The surface this binder covers, on a DUF4304 domain-containing protein from Prevotellaceae, is made of strands and the loops and helices around them. It is rich in arginine, with a phenylalanine on one loop and a leucine on another among mostly polar neighbours.

Target sequence: MDRKKIAVRVIKEELSGFGFSQNGKEWFLGSDEVVFVLALQKSSFDDCLYFNVGIYIYSLSMITRTPKERECHIRTRLEDLFVHQIGRTPPNLYYTDTDEDFEKSLRILLKQFLCPLLSPLTNISGLKELYRNNVFSKSLISREAREIISNLS

The starting design is an 89-residue minibinder with both strands and helices: MSDDSTTVREDPLDGTLEAEVTYAGVTVEVTAHRDDSDADIDRHAELAFYALDDDAVAGLTKAQKRELVERAGAAAREALRERRRRERR

Backbone model:
């Protein structure tokens, strides 16, 4: 079975209750302040499938459409959002031998690790809290976004 | 004009390093944070390359795309190593 097809199905099933909208291989959840983007990327260099996260802050730029992950002000691999969790190790999708193990690992990553963060990931106040807790320590963050989310006011 | 180049800048706000690499007429900018590992920087180089417009990279072969990403990661890794050497006493 194609791991991309598995990933699309699992993302839809696990995130359907949160009000995500979808465009191609990108899923969006947002408010008037912030849009969270989950995107699938096939690697340019091998057959790996990557799960990318983008966070777009509307006060930094006015666009009239849903942003693509590559346009976001905070960008990272999905698994890098969980590197500082204490007492829990996120599953490693890279070392899954079978499609069944890949599916199980992805469901755990989405349900047990991502979904609890979705509320703070979709507003400025939440982003500030996550930043303070080092959730974005491995993320690419634009200068303007860092100025906003590092400010405790 | 297709001049290969590398420039490095330090962000005065927090000391984050930005390496700008041009190869085969295409420019990518890679960020190295203070605590990044080499693997983190290489991942950032891939993310930065992925953010480029499809039209900007359409003329590159797969080998050229790989070389651009590899050069960008190497520049950022070297910049962070140089900064760490300067900061040791």
């Amino acid at each position: 079975m194609d791991r991309k097809k598995i990933a699309v199905r699992v993302i839809k099933e696990e995130l359907s209750g949160f009000g995500f909208s979808q465009n191609g291989k990108e899923w969006f959840l947002g408010s008037d302040e912030v849009v969270f983007v989950l995107a699938l990327q096939k690697s340019s260099f091998d057959d790996c499938l990557y799960f990318n996260v983008g966070i777009y802050i509307y006060s930094l730029s006015m666009i009239t459409r849903t942003p693509k992950e590559r346009e976001c002000h905070i960008r990272t691999r999905l698994e890098d959002l969980f590197v500082h969790q204490i007492g829990r190790t996120p599953p490693n999708l890279y070392y899954t031998d079978t499609d069944e193990d890949f599916e199980k690992s992805l469901r755990i990553l989405l349900k047990q690790f991502l979904c609890p963060l979705l509320s703070p990931l979709t507003n400025i106040s939440g982003l500030k809290e996550l930043y303070r807790n080092n959730v974005f320590s491995k993320s690419l963050i634009s200068r303007e976004a860092r100025e906003i989310i590092s400010n405790l006011s | 004009m297709s001049d290969d180049s590398t420039t490095v800048r330090e962000d005065p706000l927090d000391g984050t390093l930005e390496a700008e690499v041009t190869y085969a007429g295409v420019t990518v900018e890679v960020t190295a944070h203070r605590d990044d590992s080499d693997a983190d920087i290489d991942r950032h180089a891939e993310l930065a390359f992925y953010a480029l417009d499809d039209d900007a990279v359409a003329g590159l072969t797969k080998a050229q795309k790989r070389e651009l990403v590899e050069r960008a990661g190497a520049a950022a890794r070297e910049a962070l190593r140089e900064r760490r050497r300067r900061e040791r006493r």

All structures here are computed, and so is every verdict on whether an edit strengthens binding, weakens it or leaves it alone; nothing is measured. Each variant is made from the current lead and compared with it, beginning with the starting design.

The first edit is K62→A, in the binder's third helix, where the lysine only grazes target S44. It is predicted to impair binding, and the alanine variant cannot be placed on the target with confidence. So faint a contact does not explain the result. K62 stays.

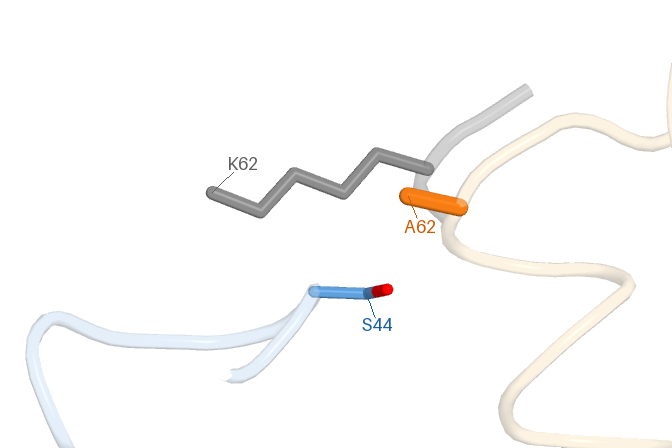
Binder edit K62→A beside target S44, with the old side chain in gray, the new one in orange and the target in blue. The close-ups each come from a single predicted structure, whose polar contacts are dashed; the description keeps to bonds found in a majority of the models.

D36→N changes a binder loop residue that has no steady contact with the target. Predicted affinity increases, and this variant becomes the current lead. The asparagine just brushes target S137, which seems too little to account for the gain. An amide is about the size of a carboxylate, but it is neutral and can donate a hydrogen bond, so it may sit more comfortably beside this target loop.

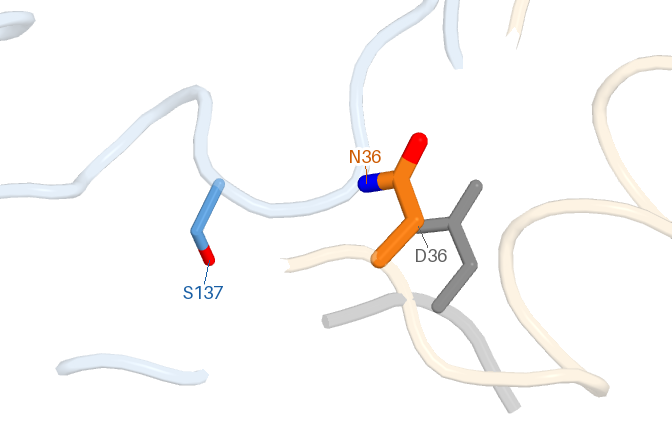
Binder edit D36→N, with target S137.

The next variant combines R43→F, H44→N and V69→P. In the binder's first helix, R43 forms a salt bridge with target D80 and lies against the like-charged target R77, while H44 hydrogen-bonds to the backbone of target K138 and S139 and rests against S139 and L140. Binder V69, in the third helix, touches target F45.

The combination comes out far behind in the prediction, with no reliable bound arrangement, and is dropped. Proline may distort the third helix, and phenylalanine cannot keep the salt bridge, but the blame cannot be assigned to any one edit.

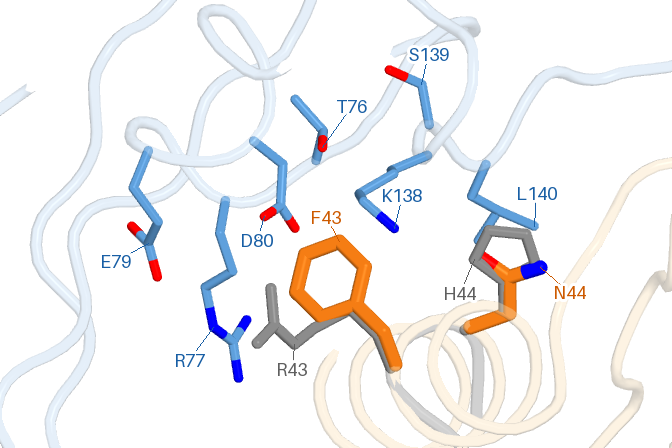
Binder edits R43→F and H44→N, laid onto the earlier design's pose, with target R77, D80, K138, S139 and L140.

L47→W enlarges a residue in the binder's first helix. The leucine nestles against target R75, T76 and L140, and its backbone hydrogen-bonds to R75. Predicted affinity decreases sharply, and the variant has no convincing position on the target. The likely reason is that the space between the target's strand and its L140 loop suits the shape of leucine and cannot take a broad, rigid indole. L47 is kept.

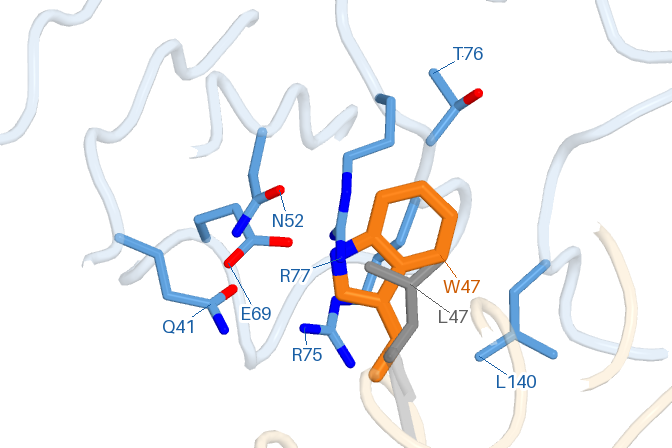
Binder edit L47→W among target residues including R75, T76, R77 and L140.

Y50→F removes the hydroxyl from a binder tyrosine one helical turn further on, which lies against target Q41 and R70 and hydrogen-bonds to R70 through its backbone. This variant comes out behind in the prediction and is set aside. The phenylalanine still touches Q41, but now meets target F45 and the target's own Y50 in place of R70. The new aromatic contacts apparently do not make up for losing the polar group and the hold on R70.

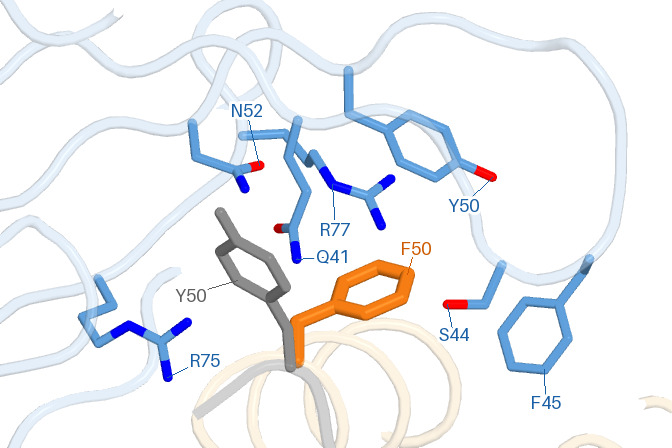
Binder edit Y50→F, with target residues including Q41, F45 and Y50.

L47→I swaps the binder leucine that touches target R75, T76 and L140 for its isomer. The edit is predicted to impair binding severely, and no trustworthy complex emerges, so leucine stays again. Isoleucine is just as large and similarly hydrophobic, but it branches next to the backbone and is less at home in a helix. Taken with the tryptophan result, this suggests that the site depends on side-chain shape as well as hydrophobicity.

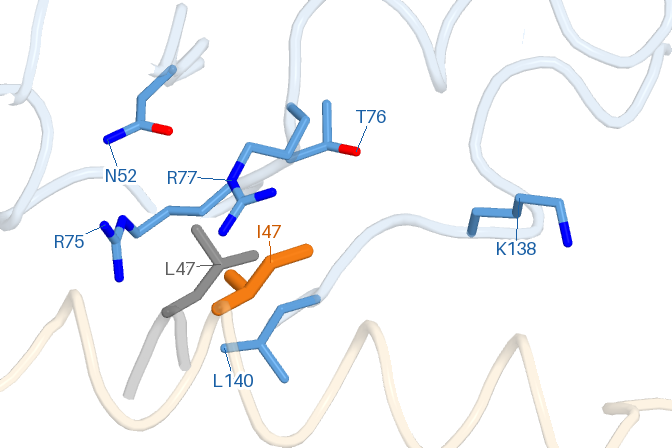
Binder edit L47→I, with target residues including R75, T76 and L140.

H44→M replaces the binder histidine that hydrogen-bonds to the backbone of target K138 and S139 and leans on S139 and L140. It is predicted to improve binding, so the current lead now carries both N36 and M44.

The methionine gives up those hydrogen bonds and lies along target K138, S139 and L140, where a flexible nonpolar chain may fit more closely than a ring. Other contacts shift too and could contribute. Binder D11 gains a salt bridge with target R146, and binder L13 reaches target E147 and L152. Binder T16 loses its hydrogen bond to R146, and binder R43 leaves the like-charged target R77.

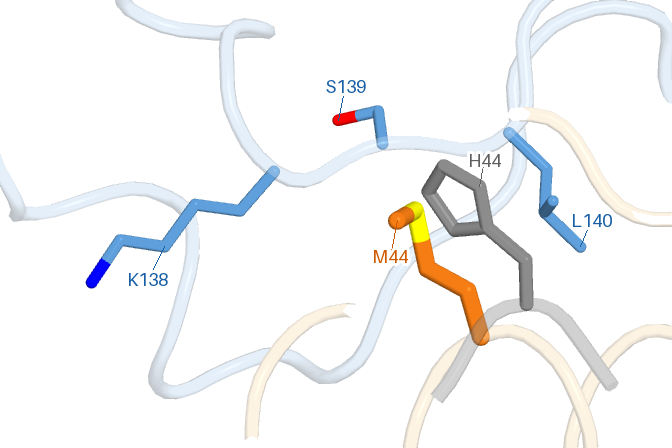
Binder edit H44→M beside target K138, S139 and L140.

R83→Q sits near the end of the binder's third helix, where the arginine makes no lasting target contact. Predicted affinity is essentially unchanged, and the edit is not carried forward. The glutamine makes no lasting contact either, as expected for a position away from the interface. Elsewhere, binder T31 picks up target L140, while binder D11 and L13 lose touch with target R143 and E147, respectively.

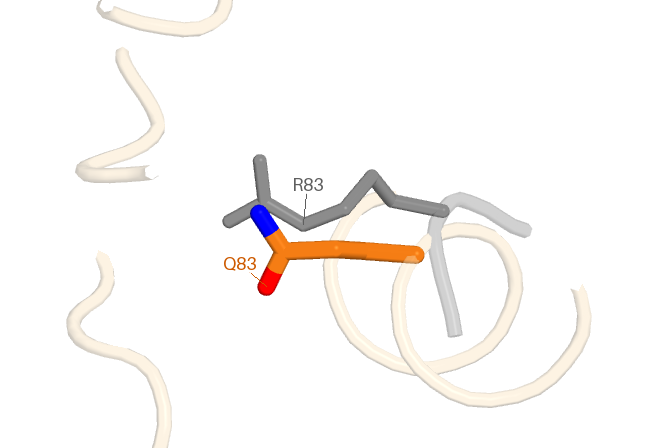
Binder edit R83→Q, with no target residue close enough to be drawn.

A24→E adds a charge in a binder loop where the alanine does not engage the target. The variant comes out about level in the prediction, and the current lead stands. The glutamate also stays clear of the target, which probably explains why it matters so little. A contact appears between binder F49 and target F45, without evident benefit.

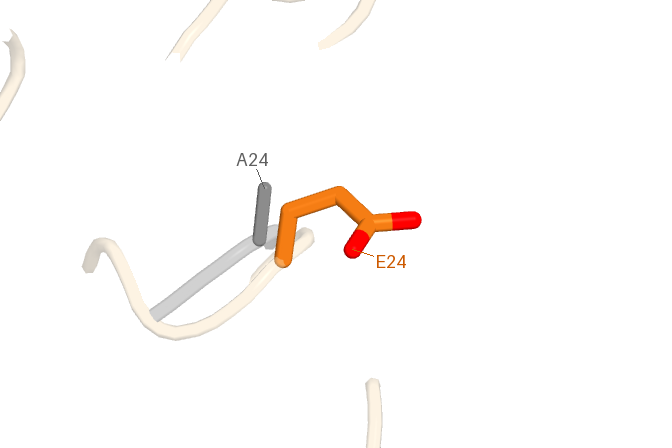
Binder edit A24→E, with no target residue within drawing range.

L13→M, E18→R and D40→N arrive together. Binder L13, in a loop, touches target E147 and L152. Binder E18, on the second strand, forms a salt bridge with target R146, and binder D40, in the first helix, lies against target K138 and pairs with its charge.

Predicted affinity decreases steeply, the binding mode becomes uncertain, and none of the edits is kept. Arginine at 18 would face a like charge and asparagine at 40 cannot form a salt bridge, so poorer charge matching is a plausible cause, though the edits are not tested separately.

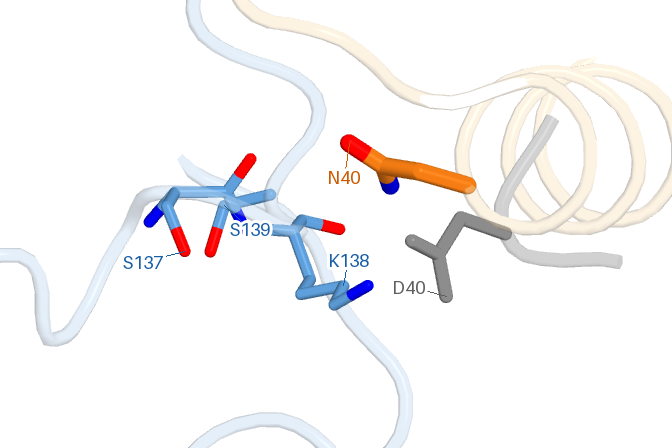
Binder edit D40→N, with target S137, K138 and S139.

Y50→N puts a small amide in place of the binder tyrosine that contacts target Q41 and R70. The edit is predicted to impair binding and is not adopted. The asparagine touches Q41 and hydrogen-bonds to it, but the contacts with R70 are gone. The new bond seems insufficient to pay for what the tyrosine provides.

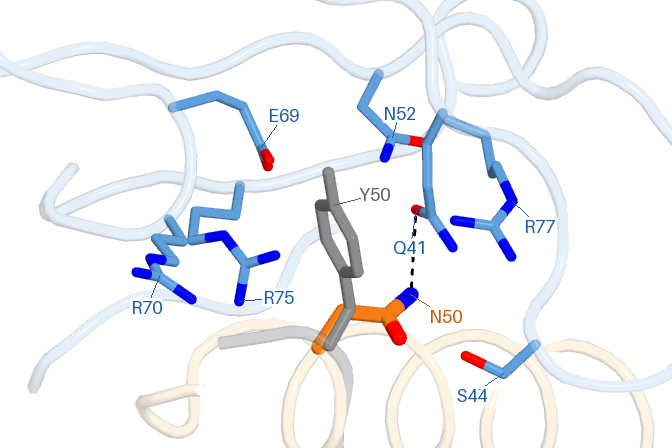
Binder edit Y50→N, with target residues including Q41, R70 and R75.

Another variant joins A24→E, F49→Y and Y50→D. Binder A24 has no steady target contact, F49 only skims target F45, and binder Y50 rests against target Q41 and R70, with a backbone hydrogen bond to R70. This set comes out ahead in the prediction, and all three edits enter the current lead.

E24 remains out of contact, Y49 settles against target F45, and D50 touches and hydrogen-bonds to target Q41. Binder E46 trades its salt bridge with target R77 for hydrogen bonds to target S43 and Y50 and contact with F45, while binder L13 loses target L152.

Since A24→E makes no clear difference alone, the gain probably comes from position 49, position 50 or both. Aspartate gives up R70 just as asparagine and phenylalanine do, but its charge may suit the nearby target R75 and R77. Closer packing around F45 could equally be what compensates.

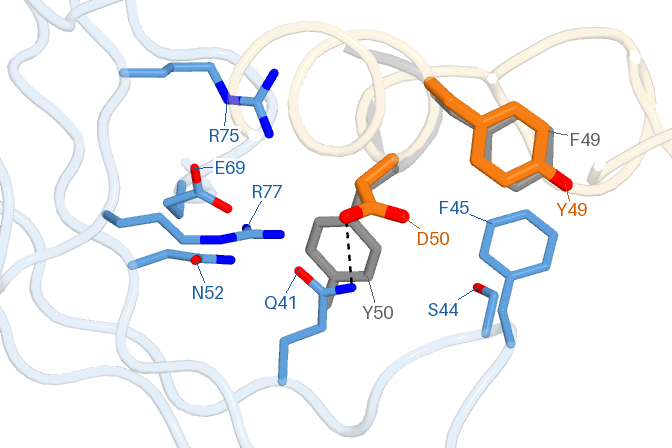
Binder edits Y50→D and F49→Y, with target residues including Q41, F45, R75 and R77.

E18→F, E46→W and R66→H each replace a charged binder side chain with a ring. E18 pairs with target R146, and E46 hydrogen-bonds to target S43 and Y50 while touching F45 and Y50. R66, in the third helix, lies against target F45 and hydrogen-bonds to its backbone. The prediction puts this variant far behind, and it is discarded.

F18 makes only glancing contact with target I141 and R146, W46 keeps just F45, and H66 has no steady partner. Binder M44, L47 and Y49 also lose target K138, L140 and F45, respectively, although binder T31 gains a hydrogen bond to the target I141 backbone and binder A48 meets L140. The lost polar interactions are a likely cause, with each edit's share unknown.

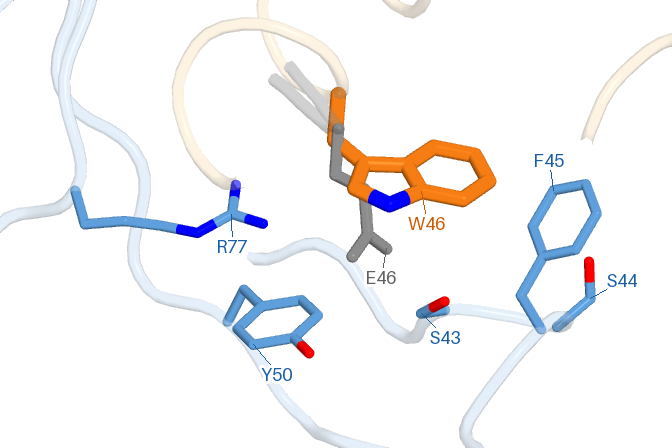
Binder edit E46→W, with target S43, S44, F45, Y50 and R77.

R66→D reverses the charge of the binder arginine that rests on target F45 and bonds to its backbone. Predicted affinity decreases greatly, and the variant no longer docks in a dependable way. Aspartate is probably too short to cover the ring, cannot donate the hydrogen bond, and may be repelled by target D46. This single edit points to R66 as important in itself, and the arginine is retained.

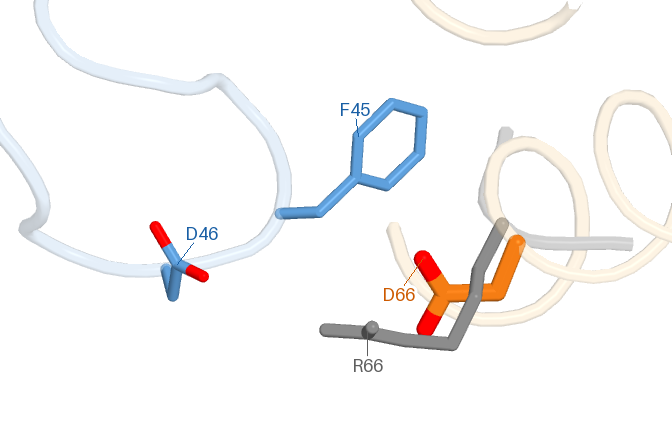
Binder edit R66→D, with target F45 and D46.

D53→A trims a binder loop aspartate that forms a salt bridge with target R70. Predicted binding holds about steady, so the current lead is unchanged. The alanine is left with only a faint touch on R70. The bridge may be worth little overall, as is common when water can solvate both charges.

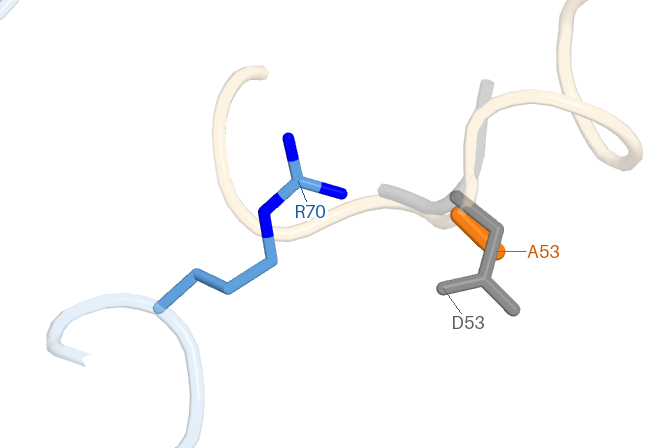
Binder edit D53→A, with target R70.

The best design overall carries A24→E, D36→N, H44→M, F49→Y and Y50→D, and it comes out far ahead of the starting design in the prediction, with a confidently modelled interface.

Its sequence: MSDDSTTVREDPLDGTLEAEVTYEGVTVEVTAHRDNSDADIDRMAELAYDALDDDAVAGLTKAQKRELVERAGAAAREALRERRRRERR

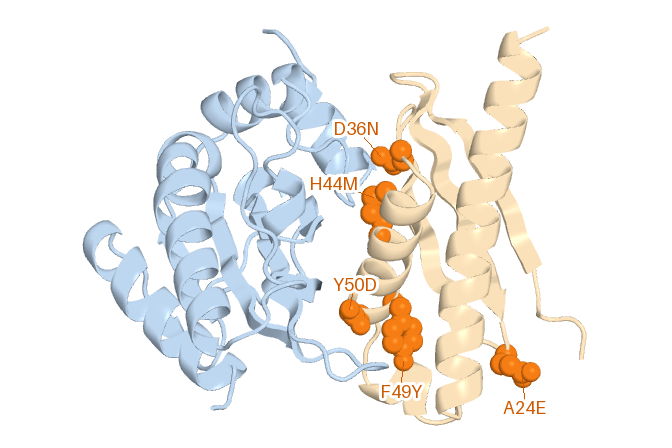
The whole final complex, with the target in pale blue, the binder in pale orange and the side chains that differ from the start as orange spheres.

Against this target, the predictions favor a binder whose first helix carries the centre of the interface, with leucine at 47 against target R75, T76 and L140 and methionine at 44 along target K138 to L140. Nearby, neutral asparagine is preferred to aspartate at binder 36, and in the final model it bonds to the backbone of target S137. Target F45 is surrounded by binder Y49, K65, R66 and V69, with the clearest evidence for the arginine. Aspartate at binder 50, facing target Q41, is supported only in company with Y49 and E24.

The predictions also favor keeping binder K62 and, on evidence from combined edits only, the polar pairings of binder E18 with target R146, D40 with target K138, R43 with target D80, and E46 with target S43 and Y50. Binder positions 24, 53 and 83 tolerate the substitutions tried. The changes to avoid are tryptophan or isoleucine at 47, an acid at 66, phenylalanine or asparagine alone at 50 and, less certainly, proline in the third helix or a positive charge facing target R146.